# Minibinder variants against methionyl-tRNA formyltransferase

The target was methionyl-tRNA formyltransferase from Pseudomonadota.

Target sequence: MKVLFLSKKKDQHSQKAADYLSQLGWKVVPFFGSWGEDLPSTAKDWEGELIISYLSRWVLPDSLLSKAKVGAINFHPAPPEYPGIGCINFALYNNEGTFGVTCHHMLGKVDAGKIIKVKRFPIHERDTIKSLLERTYDYQLSLFYDVMDQFYTDQTFPESKEEWSREAYTRKEFNELFKISLNMDEEETNKRIRATSFHEFQPWIEFHGKKFYYKSE

Starting binder sequence: SEEEEYIMEYQDMIEEMIGDKSDFSAEDKKQLNKLMKEFEDLVDNGAPFAEIIAKIEEIRDFLYSR

Folding the sequences together gives this model.
């Protein structure tokens, strides 16, 4: 099995996923990207059986996707209800009781291909952005192992009955989540704080053209 | 160390804040890539924590204005 593995540099989950593929005895060609790095020409020239995108920042051209004889798959750190940006933040805002991770076939558009498998897990009442994000990345690696093991054994990917529930969340929608207005009640204010407050990233109130940020404790 | 863990948490949060780069104009992509490369270089070179935090705040302000 000849595999193109696309991931991100200096990430322990990416490294563990790559190491697991090597243990399967597959011929893995890995690329770990830095911020601002274009997809290397040697990756664009690859051809073989399978492309795996795992925490990769690269958007792959159709010309590369067509070079994978078996297919191309991606791992999204959210369930099908949360395509796009800010998935963790919107799930916390909506007070979701469960979250998940999704493996799907790749199309030219992010988070739009047929779903292979979803792994779901509970969101705890005391979860924060930090705790939920950490758990999500751990479950994504577990999902990676499950999908790779099934493909190794059966030579096929699962087919989920689940479908993407909406169009991808946008940056405009995400940025609006950080805005608190004076006419919001305490419940709405607290939902937005829980969903957005993380170190130097804070929700704000705008007053006379100036942003006043929530001070977390 | 606590500072290293803090920086790793920022790296993850910045990923969530950026999302899909296709949502940015070509000019904004260039600026974002520059800021993120500067952030990675500061981390890689072991720059003082305060300098790394200042870069994070610059990236945050950029993202919030989009």
């Amino acid at each position: 099995m000849k595999v193109l593995f696309l991931s991100k540099k200096k990430d322990q989950h990416s490294q563990k996923a790559a190491d697991y593929l090597s243990q399967l005895g597959w011929k893995v060609v890995p690329f770990f990207g830095s911020w601002g790095e274009d997809l290397p020409s040697t990756a664009k020239d690859w051809e073989g059986e399978l492309i795996i995108s795992y925490l990769s920042r690269w958007v792959l051209p159709d010309s590369l996707l067509s070079k994978a004889k078996v297919g191309a798959i991606n791992f999204h750190p959210a369930p099908p209800e949360y395509p796009g940006i800010g998935c963790i933040n919107f799930a916390l805002y909506n007070n979701e009781g469960t979250f998940g991770v999704t493996c799907h076939h790749m199309l030219g558009k992010v988070d739009a291909g047929k779903i292979i498998k979803v792994k779901r897990f509970p969101i705890h009442e005391r979860d924060t952005i930090k705790s939920l994000l950490e758990r999500t990345y751990d479950y994504q690696l577990s999902l990676f192992y499950d999908v790779m093991d099934q493909f190794y054994t059966d030579q096929t990917f699962p087919e989920s009955k689940e479908e993407w529930s909406r169009e991808a969340y946008t940056r405009k929608e995400f940025n609006e989540l950080f805005k608190i207005s004076l006419n919001m009640d305490e419940e709405e204010t607290n939902k937005r704080i829980r969903a957005t407050s993380f170190h130097e990233f804070q929700p704000w109130i705008e007053f006379h053209g100036k942003k006043f940020y929530y001070k977390s404790e | 160390s606590e500072e290293e863990e803090y920086i790793m948490e920022y790296q993850d949060m910045i990923e969530e804040m950026i999302g899909d780069k296709s949502d940015f104009s070509a000019e904004d992509k260039k600026q974002l890539n520059k800021l993120m490369k500067e952030f990675e270089d500061l981390v890689d070179n072991g720059a003082p924590f305060a300098e790394i935090i200042a870069k994070i705040e610059e990236i945050r302000d950029f993202l919030y204005s989009r």

All structures and binding outcomes described here were computed, not measured.

## Trial 1: D61L

Introduced into the starting design, D61L produced a predicted loss in binding. D61, in the binder's third helix, had only grazed target Y213, and leucine found no stable contact. The binder also lost its I53 contact with target E200, its L63 backbone hydrogen bond to target N175 and its R66 contact with target R171, although R60 gained contact with target E200. A hydrophobic side chain may have had little to bury itself against here. The starting design remained the current lead.

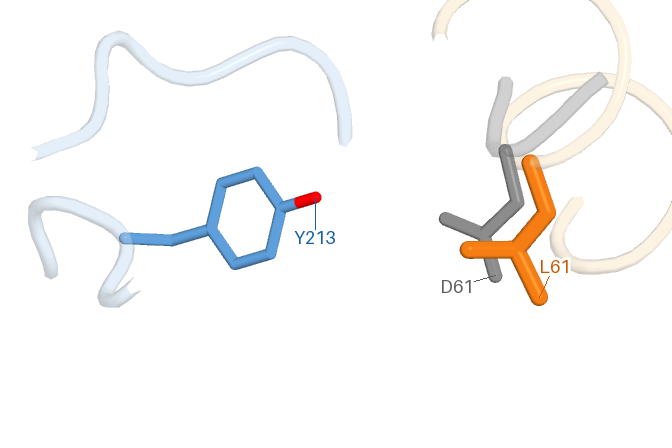
D61L near target Y213, with the old side chain in gray, the new one in orange and the target in blue. Only one of the repeated predictions is pictured each time, with dashes for its possible hydrogen bonds; the discussion ignores those that don't recur across predictions.

## Trial 2: E57D

With E57D, predicted target engagement was comparable to that of the current lead. E57, in helix 3, lay against the similarly charged target E200. The shorter aspartate gave up that packing but kept a negative charge nearby, while binder R60 formed a salt bridge with the same glutamate. These changes may have offset each other, and the edit was not kept.

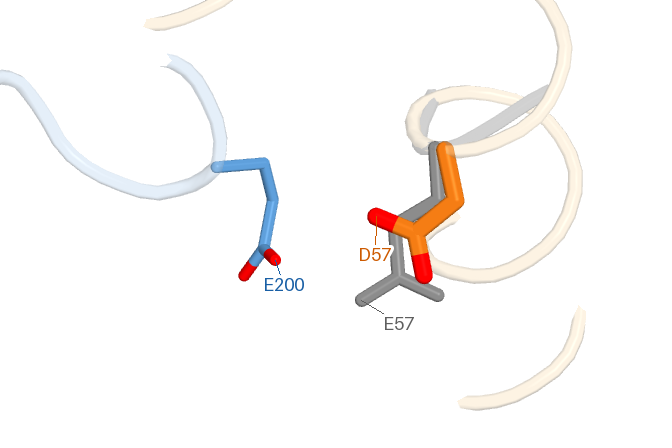
E57D beside target E200.

## Trial 3: D20I+D61W

The D20I+D61W variant's predicted affinity decreased. In the loop after helix 1, isoleucine touched target V110 as aspartate had, and tryptophan at position 61 still only brushed target Y213. Binder I18 lost its backbone hydrogen bond to target R171, and binder I53 and R66 lost their contacts. Neither edit was tested alone, although the result agreed with trial 1 in suggesting that hydrophobic bulk did not suit position 61. Both were dropped.

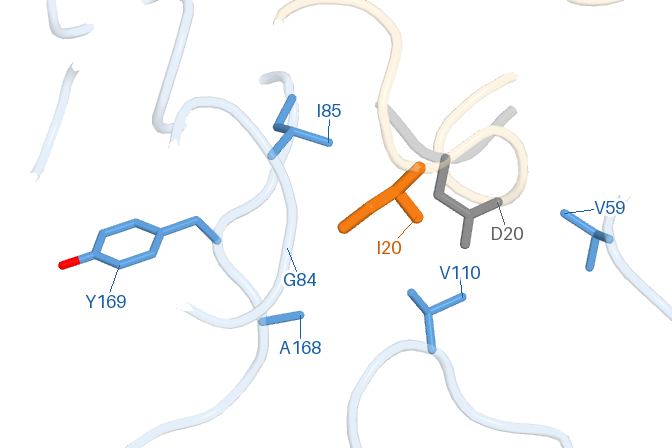
D20I with target V59, G84, I85, V110, A168 and Y169.

## Trial 4: E9H+E57D

E9H+E57D yielded a binder predicted to grip the target less firmly than the current lead. E9, in helix 1, had formed a salt bridge with target K130 and a hydrogen bond to target H199. Histidine lost both, despite lying against target K130, E134 and F198 and hydrogen bonding to E134. Binder D57 again sat near the like charge of target E200. Because E57D alone had been neutral, the loss of E9's polar contacts was the likelier cause. The pair was set aside.

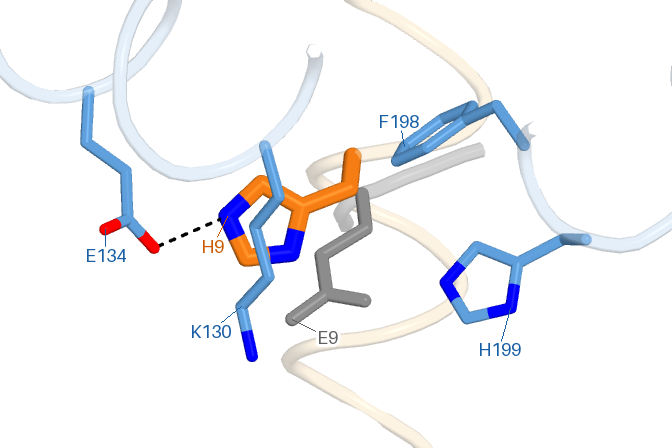
E9H among target K130, E134, F198 and H199.

## Trial 5: I53K

In the I53K variant, modelled recognition of the target was about equal to that of the current lead. Lysine preserved this helix 3 position's contact with target E200 and added a salt bridge to it. An exposed ion pair often barely repays the cost of shedding water and ordering a flexible side chain, which may explain the lack of benefit. I53 was retained.

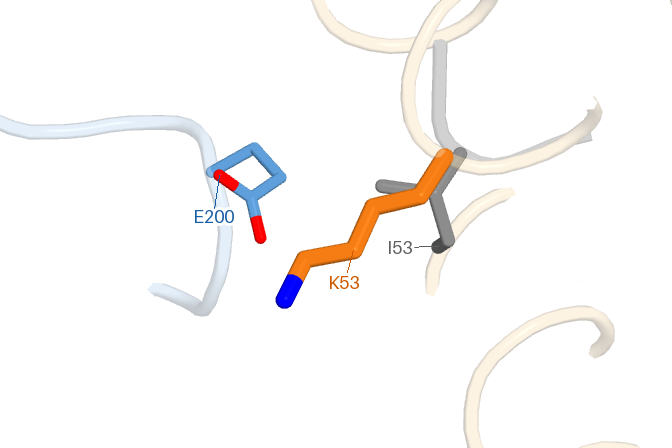
I53K next to target E200.

## Trial 6: E9M+R66N

Introducing E9M+R66N into the current lead weakened predicted binding. Methionine rested against target K130, L133, E134 and F198, but could not reproduce the salt bridge to K130 or the hydrogen bond to target H199. At the binder's C-terminus, asparagine only skimmed target R171 and N175, where arginine had leaned on R171. The edits were not separated, but here, as in trial 4, wider packing at position 9 appeared a poor substitute for glutamate's polar contacts. Neither edit was kept.

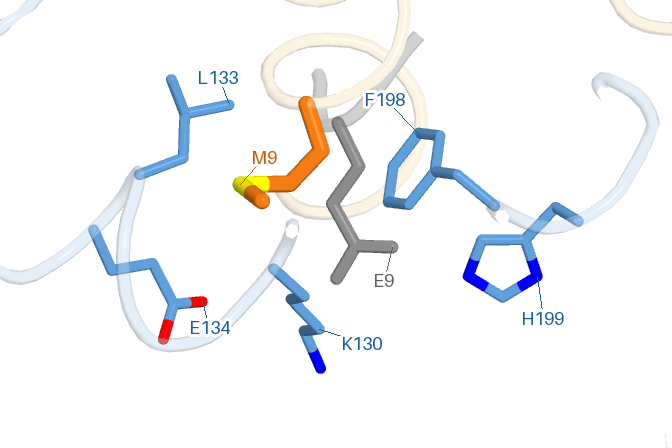
E9M with target K130, L133, E134, F198 and H199.

## Trial 7: Y10L

Y10L improved predicted target engagement relative to the current lead. The helix 1 tyrosine had contacted target F201, whereas leucine fitted against target H199, E200 and F201. Binder M13 also reached target F178, while binder D20 lost touch with target V110. The smaller, branched side chain probably matched the contour of this target loop better than a rigid ring did. The Y10L variant became the current lead.

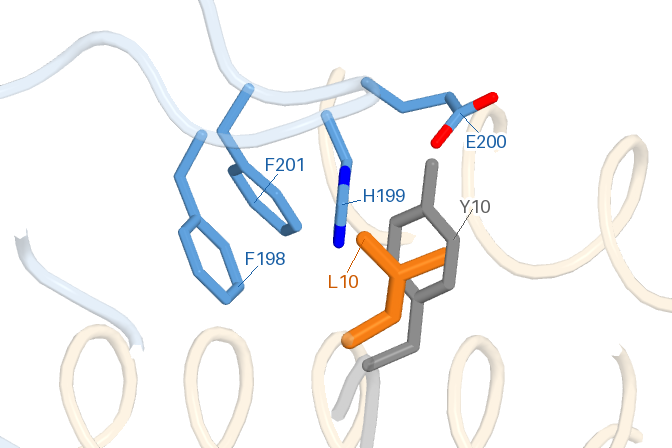
Y10L beside target F198, H199, E200 and F201.

## Trial 8: N33K

The N33K variant's predicted affinity was maintained. Either side chain at this helix 2 position touched target G36, and the added charge found no salt bridge. Around target W35, binder F24 and K29 gained contacts while M36 and E40 lost theirs, and the binder's G19 backbone formed a hydrogen bond to target R57. This looked like an even exchange, and the edit was not carried forward.

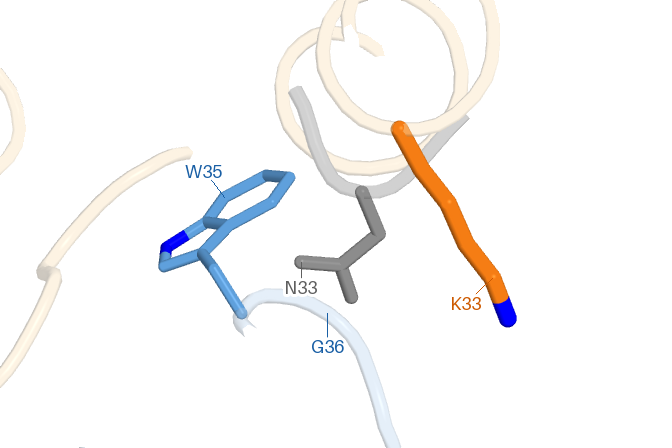
N33K near target W35 and G36.

## Trial 9: E15W

E15W gave a binder expected to hold the target more firmly than the current lead. E15, in helix 1, had formed salt bridges with target K8 and R57. Tryptophan instead settled among target K8, S34, W35, L55 and R57, donated a hydrogen bond to the L55 backbone and bonded to R57 through its own backbone. Binder D12 took up a salt bridge with target K8.

An indole can cover both aromatic surface and the long stems of basic residues, which plausibly outweighed the lost ion pairs. E15W joined Y10L in the current lead.

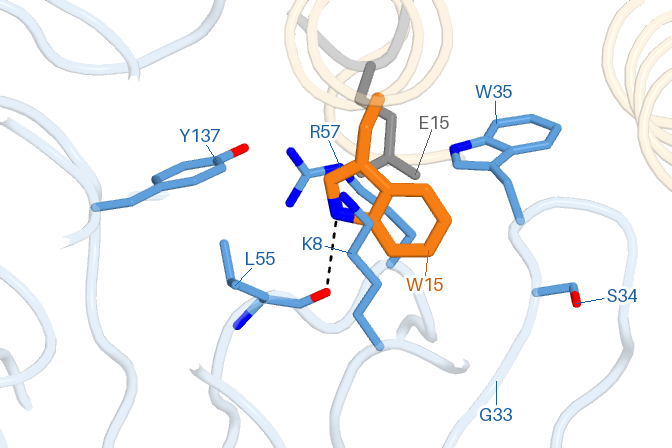
E15W among target K8, G33, S34, W35, L55, R57 and Y137.

## Trial 10: D20K

With D20K, computed recognition of the target matched that of the current lead. The loop aspartate was touching target V110 again in this lead, and lysine did the same without altering other contacts. Charge seemed to matter little beside this nonpolar residue, and D20 stayed.

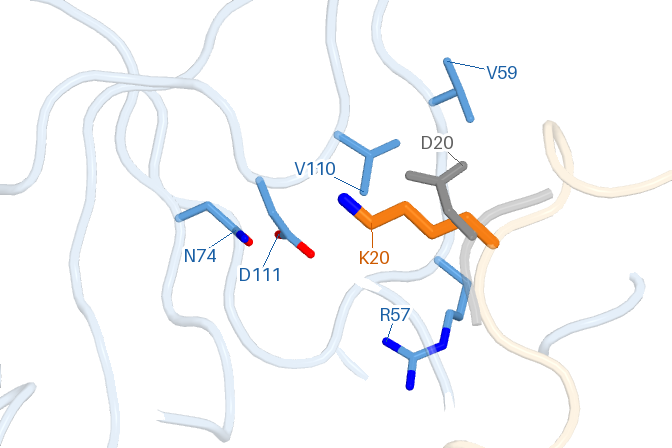
D20K with target R57, V59, N74, V110 and D111.

## Trial 11: D12Q

Placed in the current lead, D12Q produced no net change in predicted binding. D12, in helix 1, paired with target K8 but also sat near the negative charge of target D11. Glutamine removed the attraction and the repulsion together and lay against target L133. Binder W15 lost its hydrogen bond to the target L55 backbone, while binder I56 gained contact with target F201. Gains and losses apparently balanced, and the edit was left out.

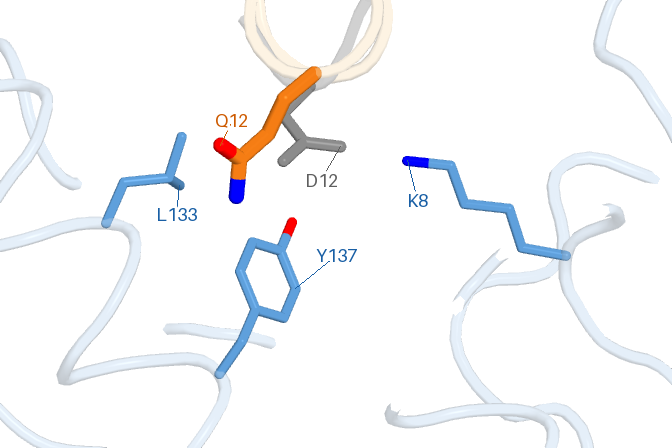
D12Q near target K8, L133 and Y137.

## Trial 12: K21R

K21R left modelled target engagement similar to that of the current lead. The loop lysine had rested on target W35 and hydrogen bonded to the backbone of target E37, whereas arginine made only glancing contact with target W35, G36 and R57. Binder D20 shifted from target V110 to V59, and binder D23 met target R171, so neighboring loop residues may have compensated. K21 was retained.

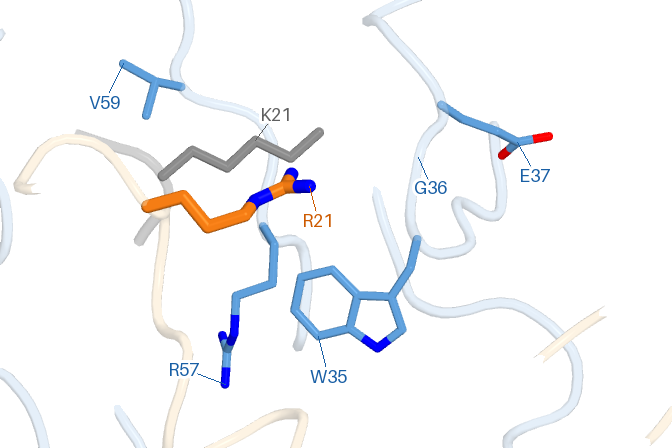
K21R with target W35, G36, E37, R57 and V59.

## Trial 13: E16Y

The E16Y variant's computed affinity held steady. E16, in helix 1, had a salt bridge with target R57, contact with target L133 and Y137, and a hydrogen bond to Y137. Tyrosine instead reached target G86, I88 and N89 while staying against L133, and hydrogen bonded to target N89 and the backbone of C87 and I88. The new network seemed worth about as much as the one it replaced, and the edit was not adopted.

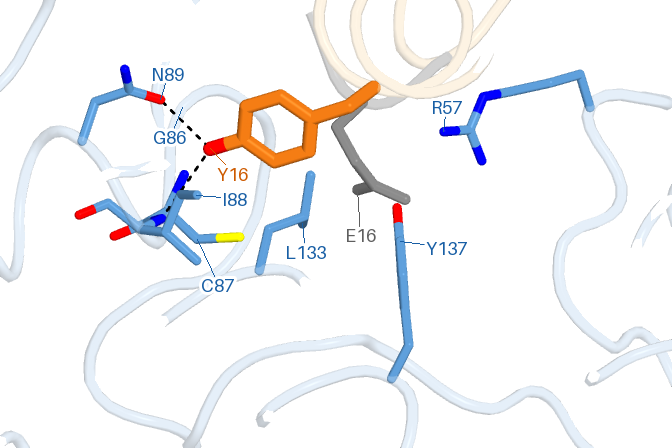
E16Y among target R57, G86, C87, I88, N89, L133 and Y137.

## Trial 14: D12N+W15E

D12N+W15E yielded a binder with a weaker predicted grip than the current lead. Glutamate at position 15 recovered its salt bridges with target K8 and R57 and still touched target W35, but lacked tryptophan's broad packing and hydrogen bonds. Asparagine at position 12 scarcely reached target K8, and binder E16 lost its polar links to target R57 and Y137. Since removing the charge at position 12 had been tolerated in trial 11, and W15E reversed trial 9, losing tryptophan was the probable cause. The current lead was unchanged.

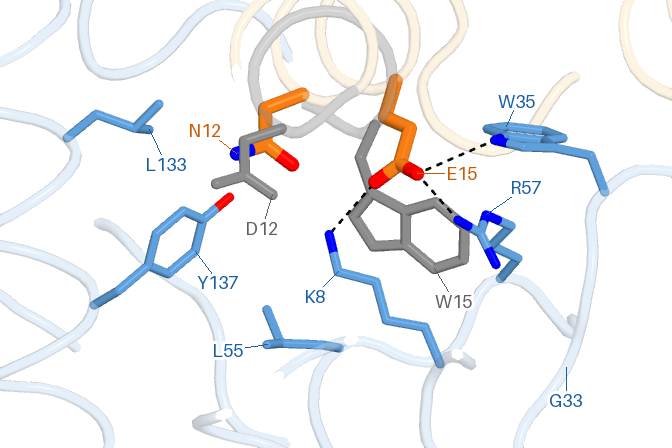
D12N+W15E with target K8, G33, W35, L55, R57, L133 and Y137.

## Trial 15: Y6H

In the Y6H variant, predicted recognition was on a par with that of the current lead. Y6, early in helix 1, lay against target H199 and E200 and hydrogen bonded to E200. Histidine packed only against H199 but hydrogen bonded to both target residues. Either polar ring appeared adequate here, and Y6 stayed.

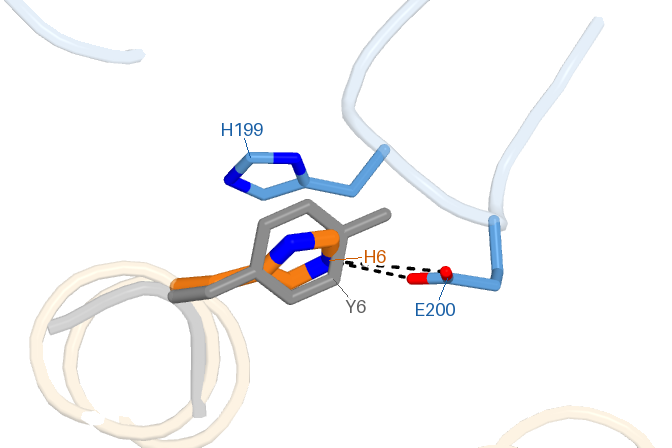
Y6H beside target H199 and E200.

## Trial 16: M13Y+E40Y

Introduced into the current lead, M13Y+E40Y produced a predicted gain in binding. In helix 1, Y13 kept methionine's contacts with target I129 and F198, added target F201 and hydrogen bonded to target N89. In helix 2, Y40 stayed against target S34 and added a hydrogen bond to the backbone of target W35. Binder L10 also reached target F198, although binder E9, D20 and R66 gave up some packing.

Tyrosine offers a ring for packing and a hydroxyl for a polar partner, which could have helped at either site. Neither edit was tested alone, so the gain belonged to the pair, and both entered the current lead.

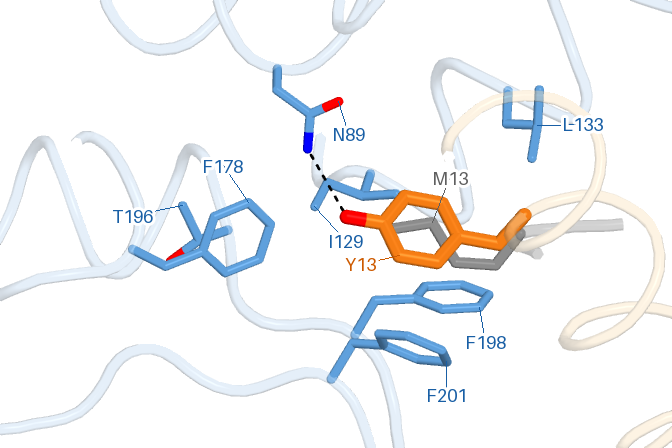
M13Y among target N89, I129, L133, F178, T196, F198 and F201.

## Trial 17: I56V

I56V had little effect on predicted target engagement relative to the current lead. Although a methylene group smaller, valine still reached target F201 from helix 3, while binder L10 lost its contact with target F198. Either branched hydrophobic residue seemed sufficient, and I56 was kept.

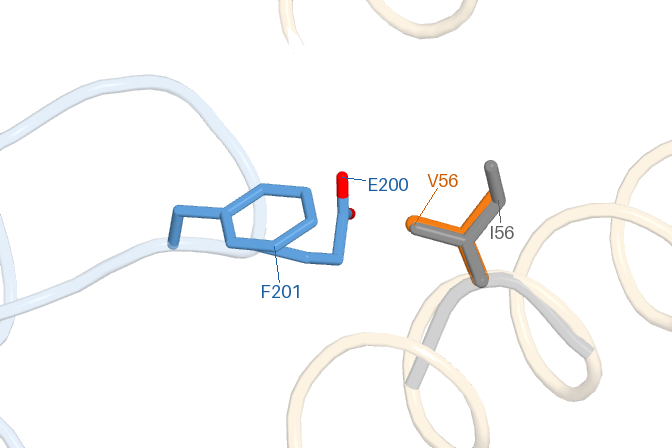
I56V near target E200 and F201.

## Trial 18: M8K

The M8K variant's predicted affinity was essentially unchanged. M8, in helix 1, had no persistent contact with the target, and lysine only brushed target Q12. Elsewhere, binder R66 regained contact with target R171 while binder D23 lost its salt bridge to that residue, among other shifts. Position 8 probably lay too far toward the edge of the interface to matter, and the edit was not kept.

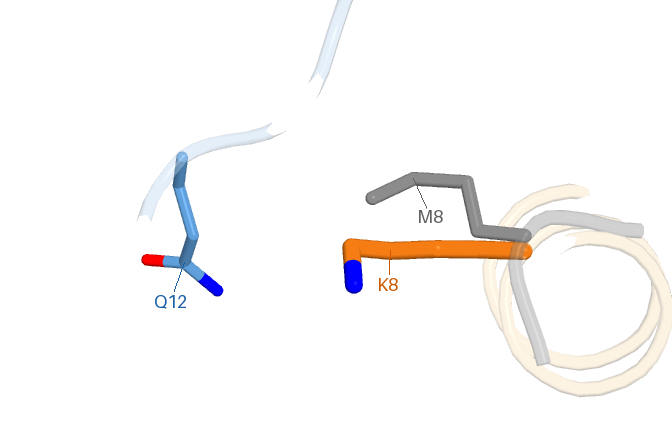
M8K near target Q12.

## Y10L+M13Y+E15W+E40Y

The best design overall carried Y10L+M13Y+E15W+E40Y. Its predicted binding was far better than that of the starting design, and its interface was modelled with confidence.

Final binder sequence: SEEEEYIMELQDYIWEMIGDKSDFSAEDKKQLNKLMKEFYDLVDNGAPFAEIIAKIEEIRDFLYSR

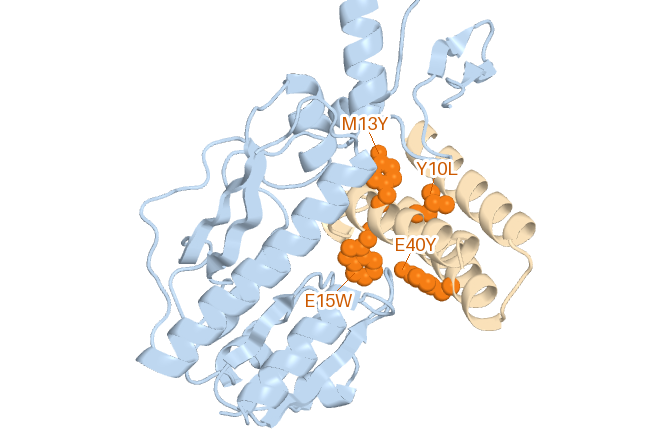
The whole final complex, with the target in pale blue, the binder in pale orange and the side chains that differ from the start as orange spheres.

## What the predictions favored

Binder helix 1 carried much of the interface. The predictions favored leucine over tyrosine at position 10, against target F198, H199 and F201, and tryptophan over glutamate at position 15, among target K8, W35, L55 and R57. They also favored tyrosines at positions 13 and 40, tested only together, each combining packing with a hydrogen bond. Glutamate appeared best at position 9, where it linked target K130 and H199.

Other modelled contacts came from positions that were never edited. Binder I14, M17 and Y64 supplied hydrophobic surface to the aromatic patch around target F201, and binder I18, L32 and M36 did the same for target W35. Binder D44 paired with target K10, and binder R60 hydrogen bonded to the backbone of target E200.

The predictions argued against returning position 15 to glutamate and against hydrophobic bulk at position 61, where aspartate hydrogen bonded to target Y213 in the final model. Paired edits also cautioned against trading E9's polar contacts for packing. Single substitutions at binder positions 6, 8, 12, 16, 20, 21, 33, 53, 56 and 57 made little difference, even when they added a salt bridge or hydrogen bonds. Overall, the predictions favored well-fitted aliphatic and aromatic side chains around target W35 and F201, with hydrogen-bonding groups where the target offered a partner.